Scientist: The target is the large ribosomal subunit protein bL21: MYAVFQSGGKQHRVAEGQTVRLEKIEVAPGESVEFGDILMVSNGEDVKIGTPFVSGGKVTAEVVTHGRGEKVKIVKFRRRKHSRTQMGHRQWFTEVKITGISA

The starting design is a nanobody: QVQLQESGGGLVQAGGSLRLSCAKSGRGYSIFVMGWFRQAPGKEREFVAAILWSDGSTNYADSVKGRFTILRDKGMNTAYLQMNSLEPEDTAVYYCAAYLDVPGSTEVELFWGQGTQVTVSS

Structure prediction before any mutation:
Amino acid sequence: MYAVFQSGGKQHRVAEGQTVRLEKIEVAPGESVEFGDILMVSNGEDVKIGTPFVSGGKVTAEVVTHGRGEKVKIVKFRRRKHSRTQMGHRQWFTEVKITGISA
Amino acid sequence: QVQLQESGGGLVQAGGSLRLSCAKSGRGYSIFVMGWFRQAPGKEREFVAAILWSDGSTNYADSVKGRFTILRDKGMNTAYLQMNSLEPEDTAVYYCAAYLDVPGSTEVELFWGQGTQVTVSS
């Protein structure tokens, strides 16, 4: 069973048991989260497409962890210099495991 | 750049048939699901049919079941909507739509065709 759901302004294709990285969600690791903005659901023989959302569609997930794509370092530069850190900017993400898809 | 190119619309008498096609062009994206929506004057856009690209599973609106058939040709990146036993209430602009997989990601993006007019006269 597959679904497409919207989170953080992006649409994600997922299956039950899949781990996916999303825009940060303020939920602690080990806690559950529910997504109601379901754009599509497929159960192997039937495909439901929302206009824009599938009525009664839900995706449930458990938060696995939070993090950033690469190592993040914040260096204090109150003492201004013409040349400083080589730090790259990285986005926070929330990694979740899909626990259920229904519609 | 990616585009959905539609064809096959027109004017047909009630009881007649038409076949719509929708071809995905461009590189970089893969088709996940493709289908059609339609919009009659003064009405909201409604779902018609969809086909999942990997296994060919389909879904149809109740109003078209048994009359419309959606098919895919994976080699041509093209879906077809065979519309049989057409009725005046099938008159609408038909829009091809597809969710395409973003390369290297679990993200998908929704693309729409330009729309094609289907008119069923009584």

How does it sit?

Colleague: Every structure and outcome here is computed, with no measurement behind it. Numbering runs sequentially along each chain and follows no antibody scheme.

In the binder's CDR3, Thr106 and Val108 form backbone hydrogen bonds with target Arg13 and Gln11, while Asp101 and Glu107 form salt bridges with target Arg13 and Lys10. Phe32 in CDR1 rests against target Val4, Arg13 and Met40. CDR2 and the framework cover target Glu45, Val47, Ile49 and Thr51.

Scientist: Take Phe32 to Gln, Leu52 to Phe and Ser57 to Asp. Leu52 grazes target Ser42 and Val47, and Ser57 meets target Glu45. Does binding go up, down or stay flat?

Colleague: Far down, in the prediction. No reliable pose emerges, and the three mutations can't be judged separately.

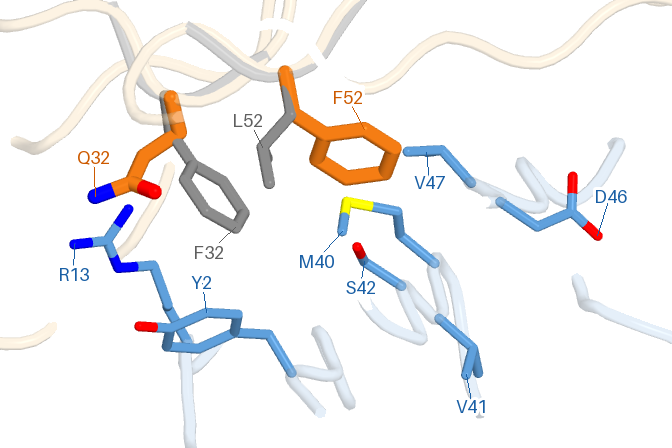
Phe32 to Gln and Leu52 to Phe overlaid on the earlier pose near target Arg13, Met40 and Val47, with old side chains gray, new ones orange and target residues blue. The close-ups each come from a single predicted structure, whose polar contacts are dashed; the description keeps to bonds found in a majority of the models.

Scientist: Next are Phe32 to Ile, Ala50 to Asp and Asp55 to Ser. Ala50 lies against target Ile49, and Asp55 brushes target Gly44. Stronger or weaker than the start?

Colleague: Predicted to be much weaker, with no dependable placement. A charge beside target Ile49 could be costly, as could losing the ring at binder position 32.

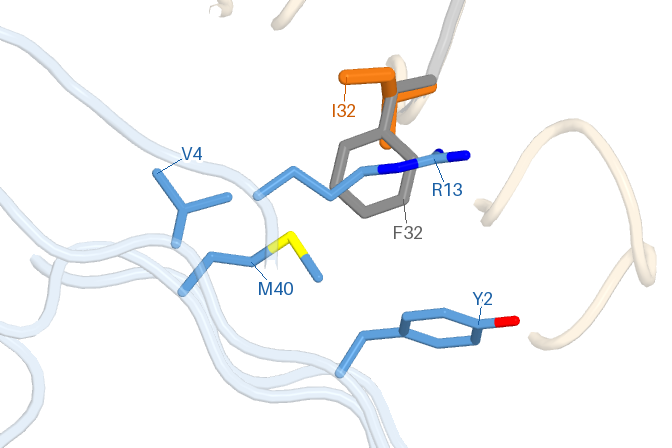
Phe32 to Ile overlaid on the earlier pose near target Val4, Arg13 and Met40.

Scientist: Is the binder improved by Phe32 to His alone, changing the ring against target Val4, Arg13 and Met40?

Colleague: It appears not; predicted binding worsens sharply, and the pose is uncertain. Histidine is smaller and more polar, so this patch probably prefers a larger, more hydrophobic ring. The start remains the working design.

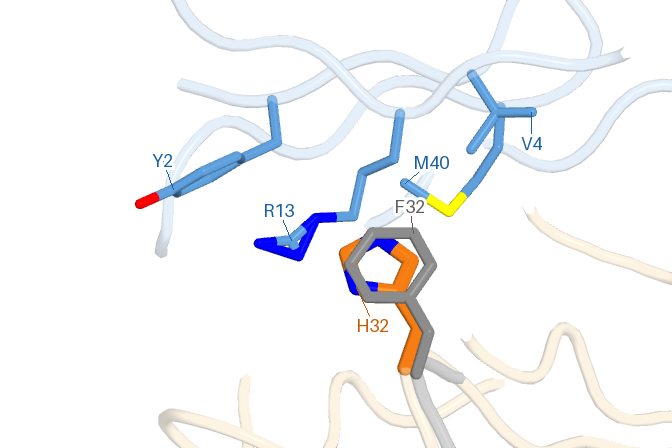
Phe32 to His beside target Tyr2, Val4, Arg13 and Met40.

Scientist: How does binding shift with Asn59 to Val, Tyr99 to Ile and Leu110 to Ile? Asn59 touches target Val47 and hydrogen-bonds to its backbone, Tyr99 meets target Val4 and Leu39, and Leu110 has no lasting contact.

Colleague: The prediction shifts upward, making this the working design. Val59 loses the hydrogen bond but stays against target Val47, which binder Leu52 now also presses on. Ile99 and Ile110 only skim the target, and binder Phe37 and Val108 lose target Ile49 and Val4, respectively. Hydrophobic packing around Val47 may explain the gain, though no mutation is isolated.

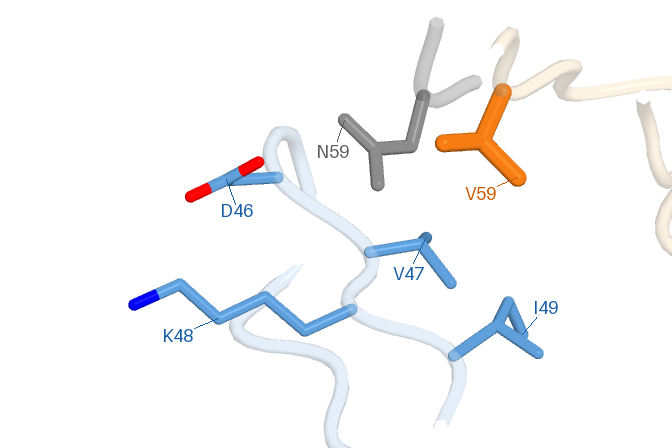
Asn59 to Val beside target Val47 and Ile49.

Scientist: Are Phe32 to Ile, Leu52 to Phe and Ile110 to Tyr likely to hurt? On the target, Phe32 now meets Tyr2, Val4, Arg13 and Met40, Leu52 meets Met40 and Val47, and Ile110 grazes Gln11 and Leu39.

Colleague: Yes, they are predicted to hurt badly, leaving no credible pose. Losing the ring at 32 is a plausible cause, but the two bulkier replacements could also crowd the interface.

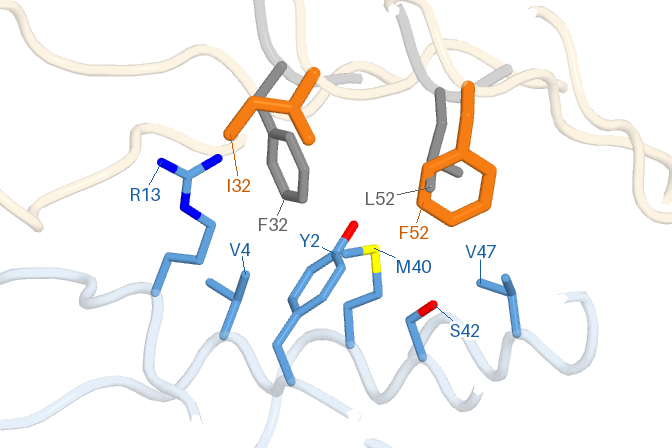
Leu52 to Phe and Phe32 to Ile near target Val4, Met40 and Val47.

Scientist: Consider Thr106 to His, Val108 to Asn and Ile110 to Ser. Besides their backbone bonds, Thr106 touches target Val20 and Val108 touches target Gln11, which Ile110 grazes. Up, down or flat?

Colleague: Computed binding goes far down, and the binder finds no clear seat. Threonine and valine are beta-branched and favor an extended backbone, so replacing them may disturb the pairing with the target's strand.

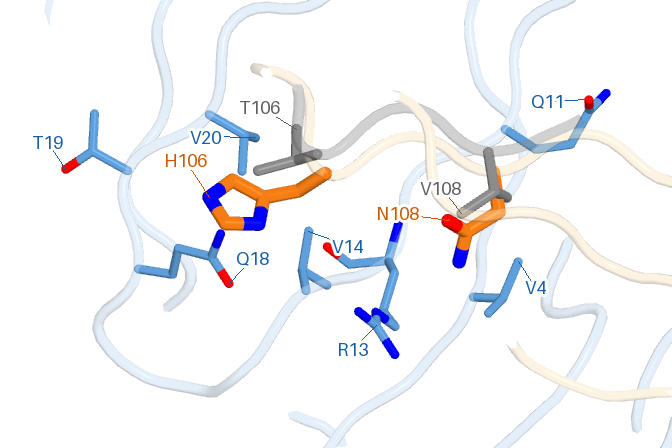
Thr106 to His and Val108 to Asn overlaid on the earlier pose near target Gln11, Arg13 and Val20.

Scientist: What about Glu107 to Met, Glu109 to Asp and Ile110 to Met? All three lightly touch target Gln11, with Glu107 also brushing target Lys10 and His12, and Ile110 target Leu39. Stronger or weaker?

Colleague: Weaker, by prediction. Met107 settles against target Lys10 and His12, and Met110 against target Leu39, but binder Leu52 loses target Val47. The new contacts may not repay that loss or the removal of a negative charge near Lys10.

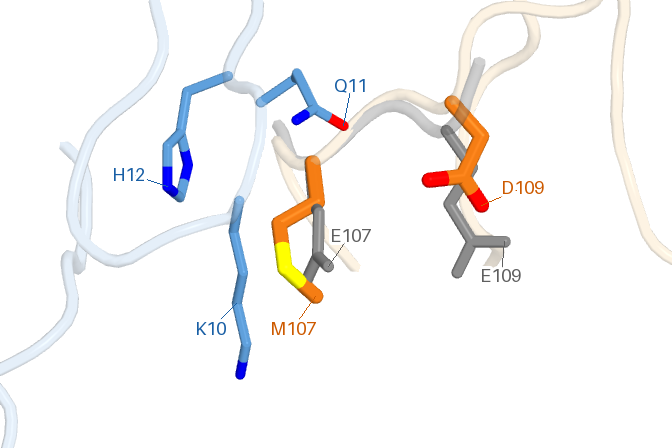
Glu107 to Met and Glu109 to Asp beside target Lys10, Gln11 and His12.

Scientist: Do Leu52 to Met, Glu107 to Gln and Ile110 to Val improve it? Leu52 rests on target Met40 and Val47, while the others make those same light contacts.

Colleague: It appears not; predicted binding is about the same, so the working design stays. Met52 keeps both partners, Gln107 leans on target His12, and Val110 skims target Gln11 and Leu39. These positions seem to tolerate conservative changes.

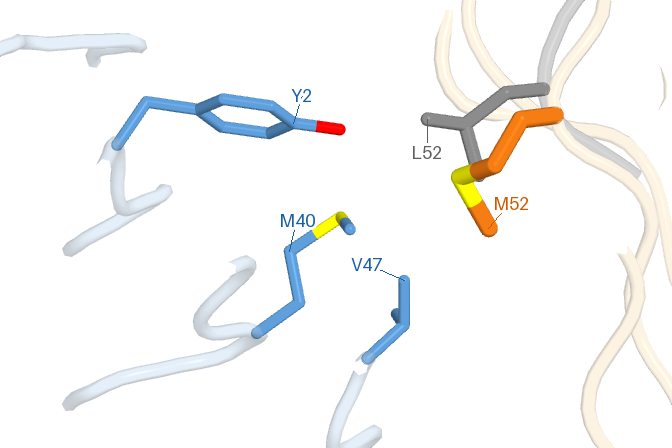
Leu52 to Met beside target Tyr2, Met40 and Val47.

Scientist: How does binding shift with Phe32 to Tyr, Leu52 to Ile and Asp101 to Phe? The first two share target Met40, and Asp101 makes the salt bridge to target Arg13.

Colleague: Upward in the prediction, and this becomes the working design. Tyr32 holds target Val4, Arg13 and Met40, Ile52 keeps target Val47, and Phe101 lies against Arg13. Binder Val59 gains target Ile49, while binder Phe37 loses target Thr51. Arginine offers a flat face and an aliphatic stem, so packing may substitute for the salt bridge, though the gain belongs to the three mutations together.

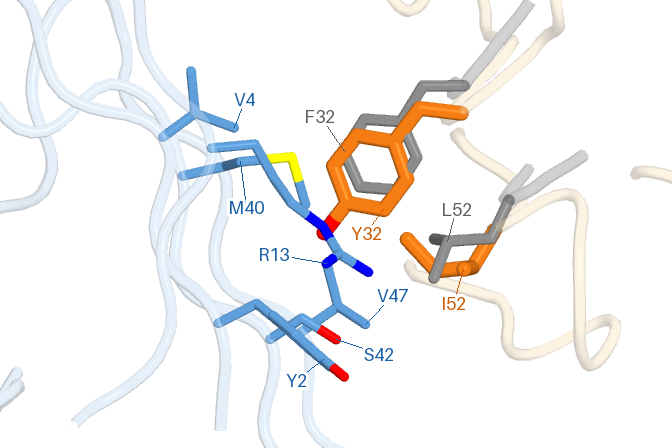
Phe32 to Tyr and Leu52 to Ile near target Val4, Arg13, Met40 and Val47.

Scientist: Would Ser57 to Lys, Thr106 to His and Val108 to Thr hurt? On the target, Ser57 meets Glu45, Thr106 hydrogen-bonds to His12 and Arg13 and touches Val20, and Val108 pairs with Gln11.

Colleague: Yes, a large loss is expected, with no trustworthy pose. Histidine at 106 again accompanies a steep drop and may fit poorly there, but both designs carry other mutations.

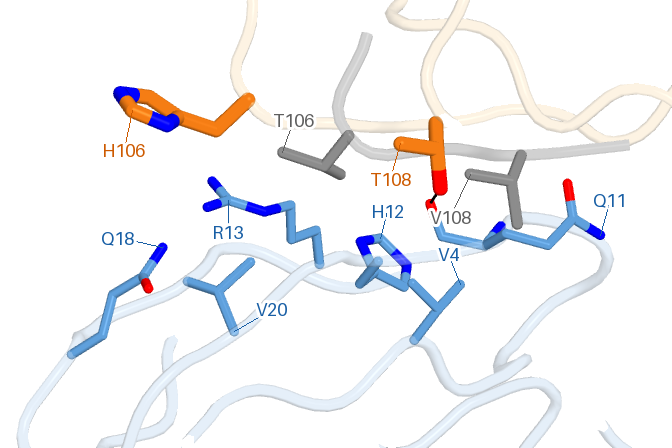
Thr106 to His and Val108 to Thr near target Gln11, His12, Arg13 and Val20.

Scientist: Now Asp55 to Thr, Thr58 to Ile and Val59 to Thr. Asp55 and Thr58 graze target Gly44 and Glu45, respectively, and Val59 covers target Val47 and Ile49. Up, down or flat?

Colleague: Roughly flat as modelled, so none is kept. Thr55 and Ile58 make no lasting contact. Thr59 touches target Val47 and hydrogen-bonds to its backbone, but loses Ile49. Binder Ser57 gains a bond to target Gly44's backbone, and target His12 trades its bond with binder Thr106 for contact with binder Glu107. The exchanges may simply cancel.

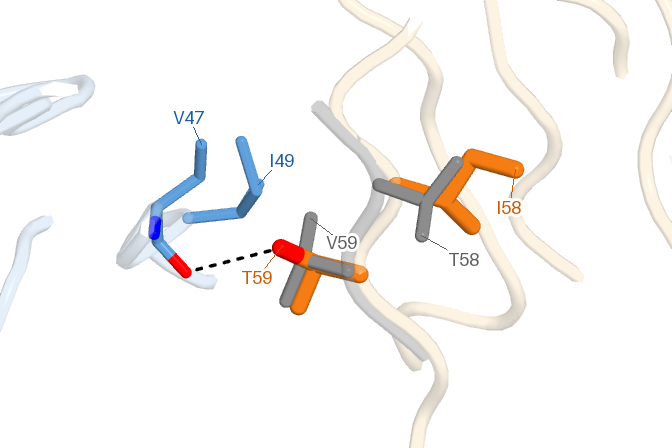
Val59 to Thr and Thr58 to Ile near target Val47 and Ile49.

Scientist: With Ser57 to Trp alone, where serine sits against target Glu45, is the binder stronger or weaker?

Colleague: Much weaker in the prediction, and its placement is unresolved. Tryptophan is probably too bulky beside this target loop.

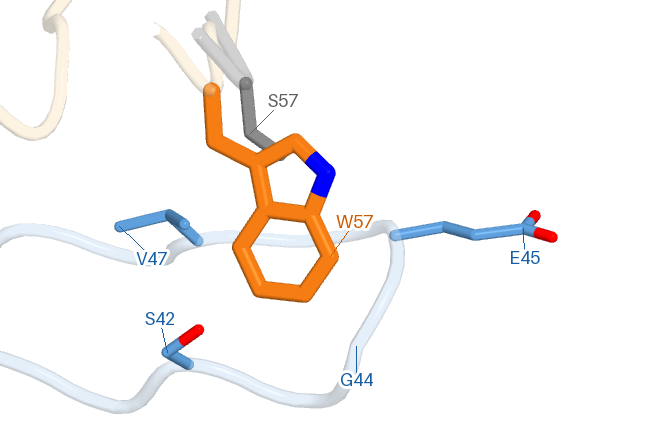
Ser57 to Trp beside target Ser42, Gly44, Glu45 and Val47.

Scientist: Phe101 lies against target Arg13. Is the binder improved by Phe101 to Leu?

Colleague: It appears so; predicted binding improves, and Leu101 joins the working design. It still rests on Arg13, so an aromatic ring seems unnecessary here. The contacts don't explain why leucine does better.

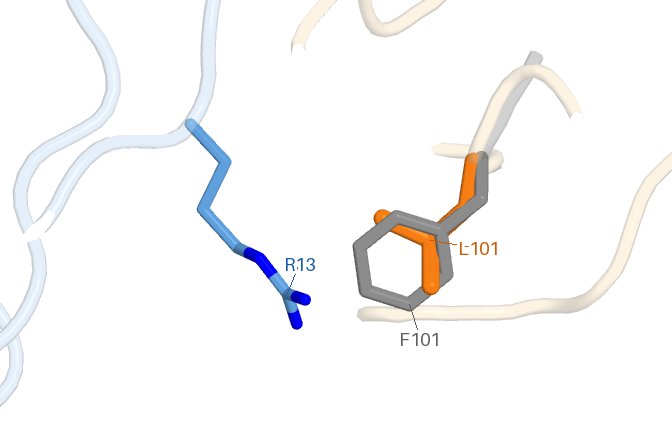
Phe101 to Leu beside target Arg13.

Scientist: How does binding shift with Ala50 to Ser, Ile99 to Leu and Ile110 to Thr? Ala50 skims target Ile49, Ile99 skims target Met40, and Ile110 now rests on target Gln11.

Colleague: Steeply downward, by prediction, with no convincing pose. Such modest contacts hardly explain it. Added polarity or altered shape might disturb the binder's own loop packing.

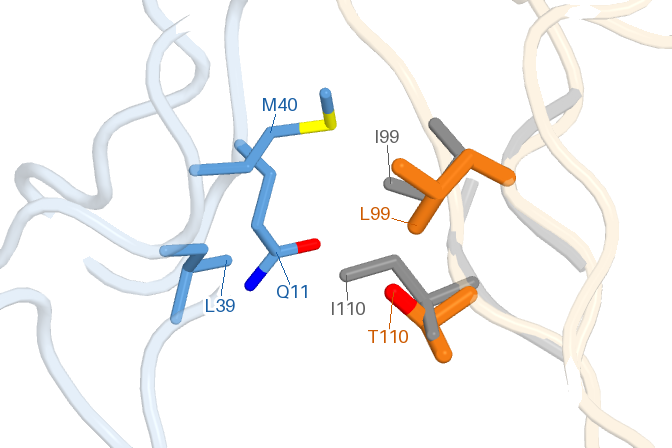
Ile110 to Thr and Ile99 to Leu overlaid on the earlier pose near target Gln11, Leu39 and Met40.

Scientist: Tyr32 covers target Val4, Arg13 and Met40. Is Tyr32 to Gln likely to hurt?

Colleague: Yes, the predicted loss is large, and no pose is well supported. Glutamine probably can't replace the broad ring surface that spans those three residues.

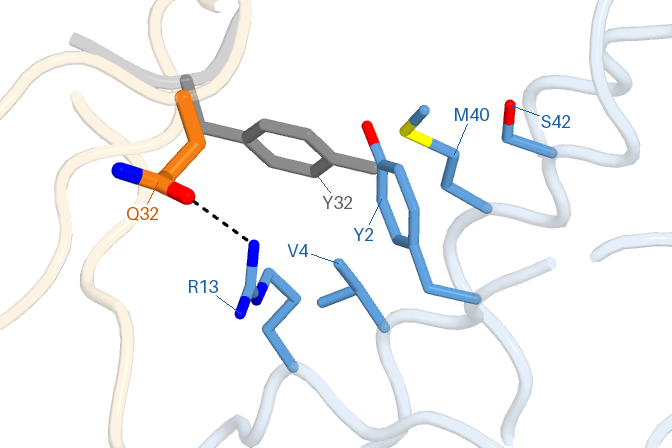
Tyr32 to Gln beside target Val4, Arg13 and Met40.

Scientist: Ser57 now just brushes target Gly44 and Glu45. With Ser57 to Glu, is it up, down or flat?

Colleague: Down, as computed. Glu57 makes fuller contact with target Glu45, but that brings two negative charges together, which likely costs more than it gains.

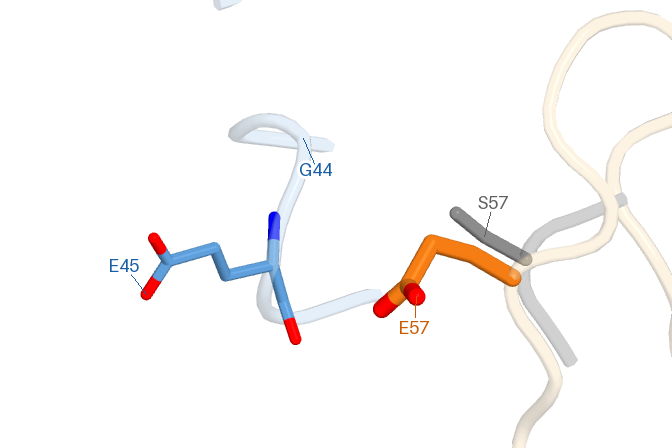
Ser57 to Glu beside target Gly44 and Glu45.

Scientist: And Ser57 to Gly, removing the side chain beside that same loop? Stronger or weaker?

Colleague: Predicted weaker. Gly57 keeps no steady hold on the target, and its flexibility may loosen CDR2.

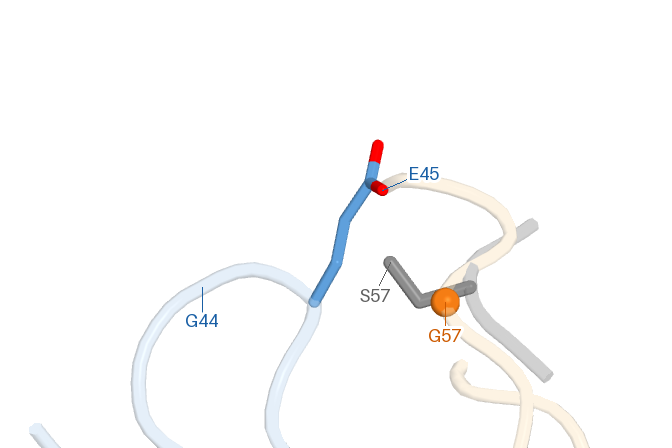
Ser57 to Gly beside target Gly44 and Glu45.

Scientist: Do Tyr32 to Phe, Val59 to Asn and Thr106 to Asn improve it? On the target, Tyr32 covers Val4, Arg13 and Met40, Val59 covers Val47 and Ile49, and Thr106 engages His12, Arg13 and Val20.

Colleague: It appears not; predicted binding worsens greatly. Phe32 keeps those partners and adds target Tyr2, while Asn59 loses target Ile49. Asn106 retains the backbone bond to target Arg13 and gains a hydrogen bond to target Gln18, but loses His12 and Val20. Reduced hydrophobic packing at 59 and 106 may be responsible, though neither is isolated.

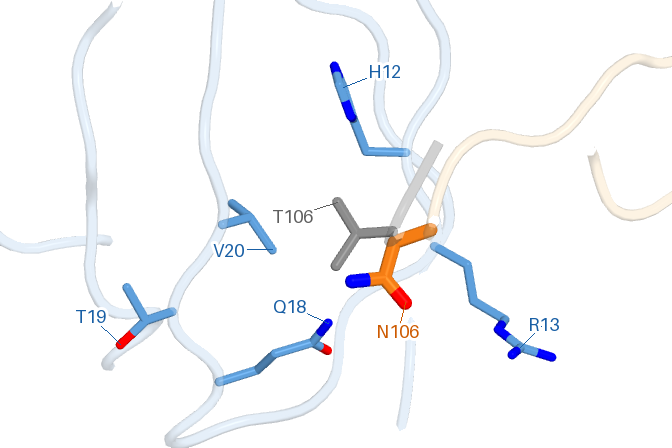
Thr106 to Asn near target His12, Arg13, Gln18 and Val20.

Scientist: Which design is best overall?

Colleague: The one carrying Phe32 to Tyr, Leu52 to Ile, Asn59 to Val, Tyr99 to Ile, Asp101 to Leu and Leu110 to Ile: QVQLQESGGGLVQAGGSLRLSCAKSGRGYSIYVMGWFRQAPGKEREFVAAIIWSDGSTVYADSVKGRFTILRDKGMNTAYLQMNSLEPEDTAVYYCAAILLVPGSTEVEIFWGQGTQVTVSS

It is predicted to bind far better than the start, with moderate confidence in the modelled interface.

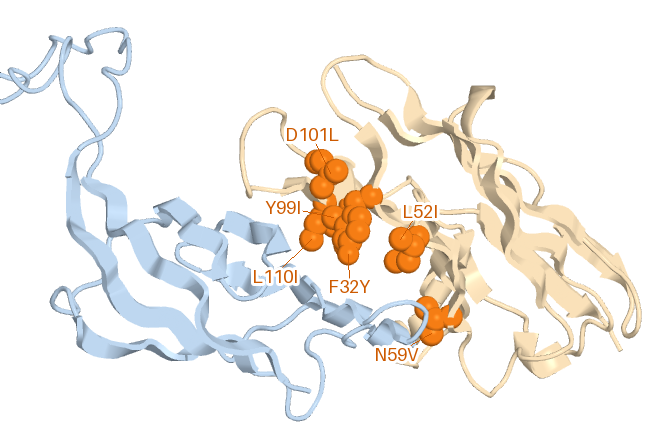
The whole final complex, with the target pale blue, the binder pale orange and side chains that differ from the start as orange spheres.

Scientist: What does this target want from a binder?

Colleague: The predictions favor tyrosine or phenylalanine at binder position 32, against target Val4, Arg13 and Met40, with binder Val33 also on Met40. They favor hydrophobic cover for target Val47 and Ile49 from binder Phe47, Ile52 and Val59, and leucine at 101 against target Arg13. In CDR3, they favor keeping beta-branched Thr106 and Val108 paired with the target's backbone, with Ile110 against target Gln11.

They argue against histidine or glutamine at 32, and against bulk, negative charge or glycine at 57, where serine fares best. More tentatively, since those mutations come in groups, they disfavor polar replacements at 50 and 108 and histidine or asparagine at 106.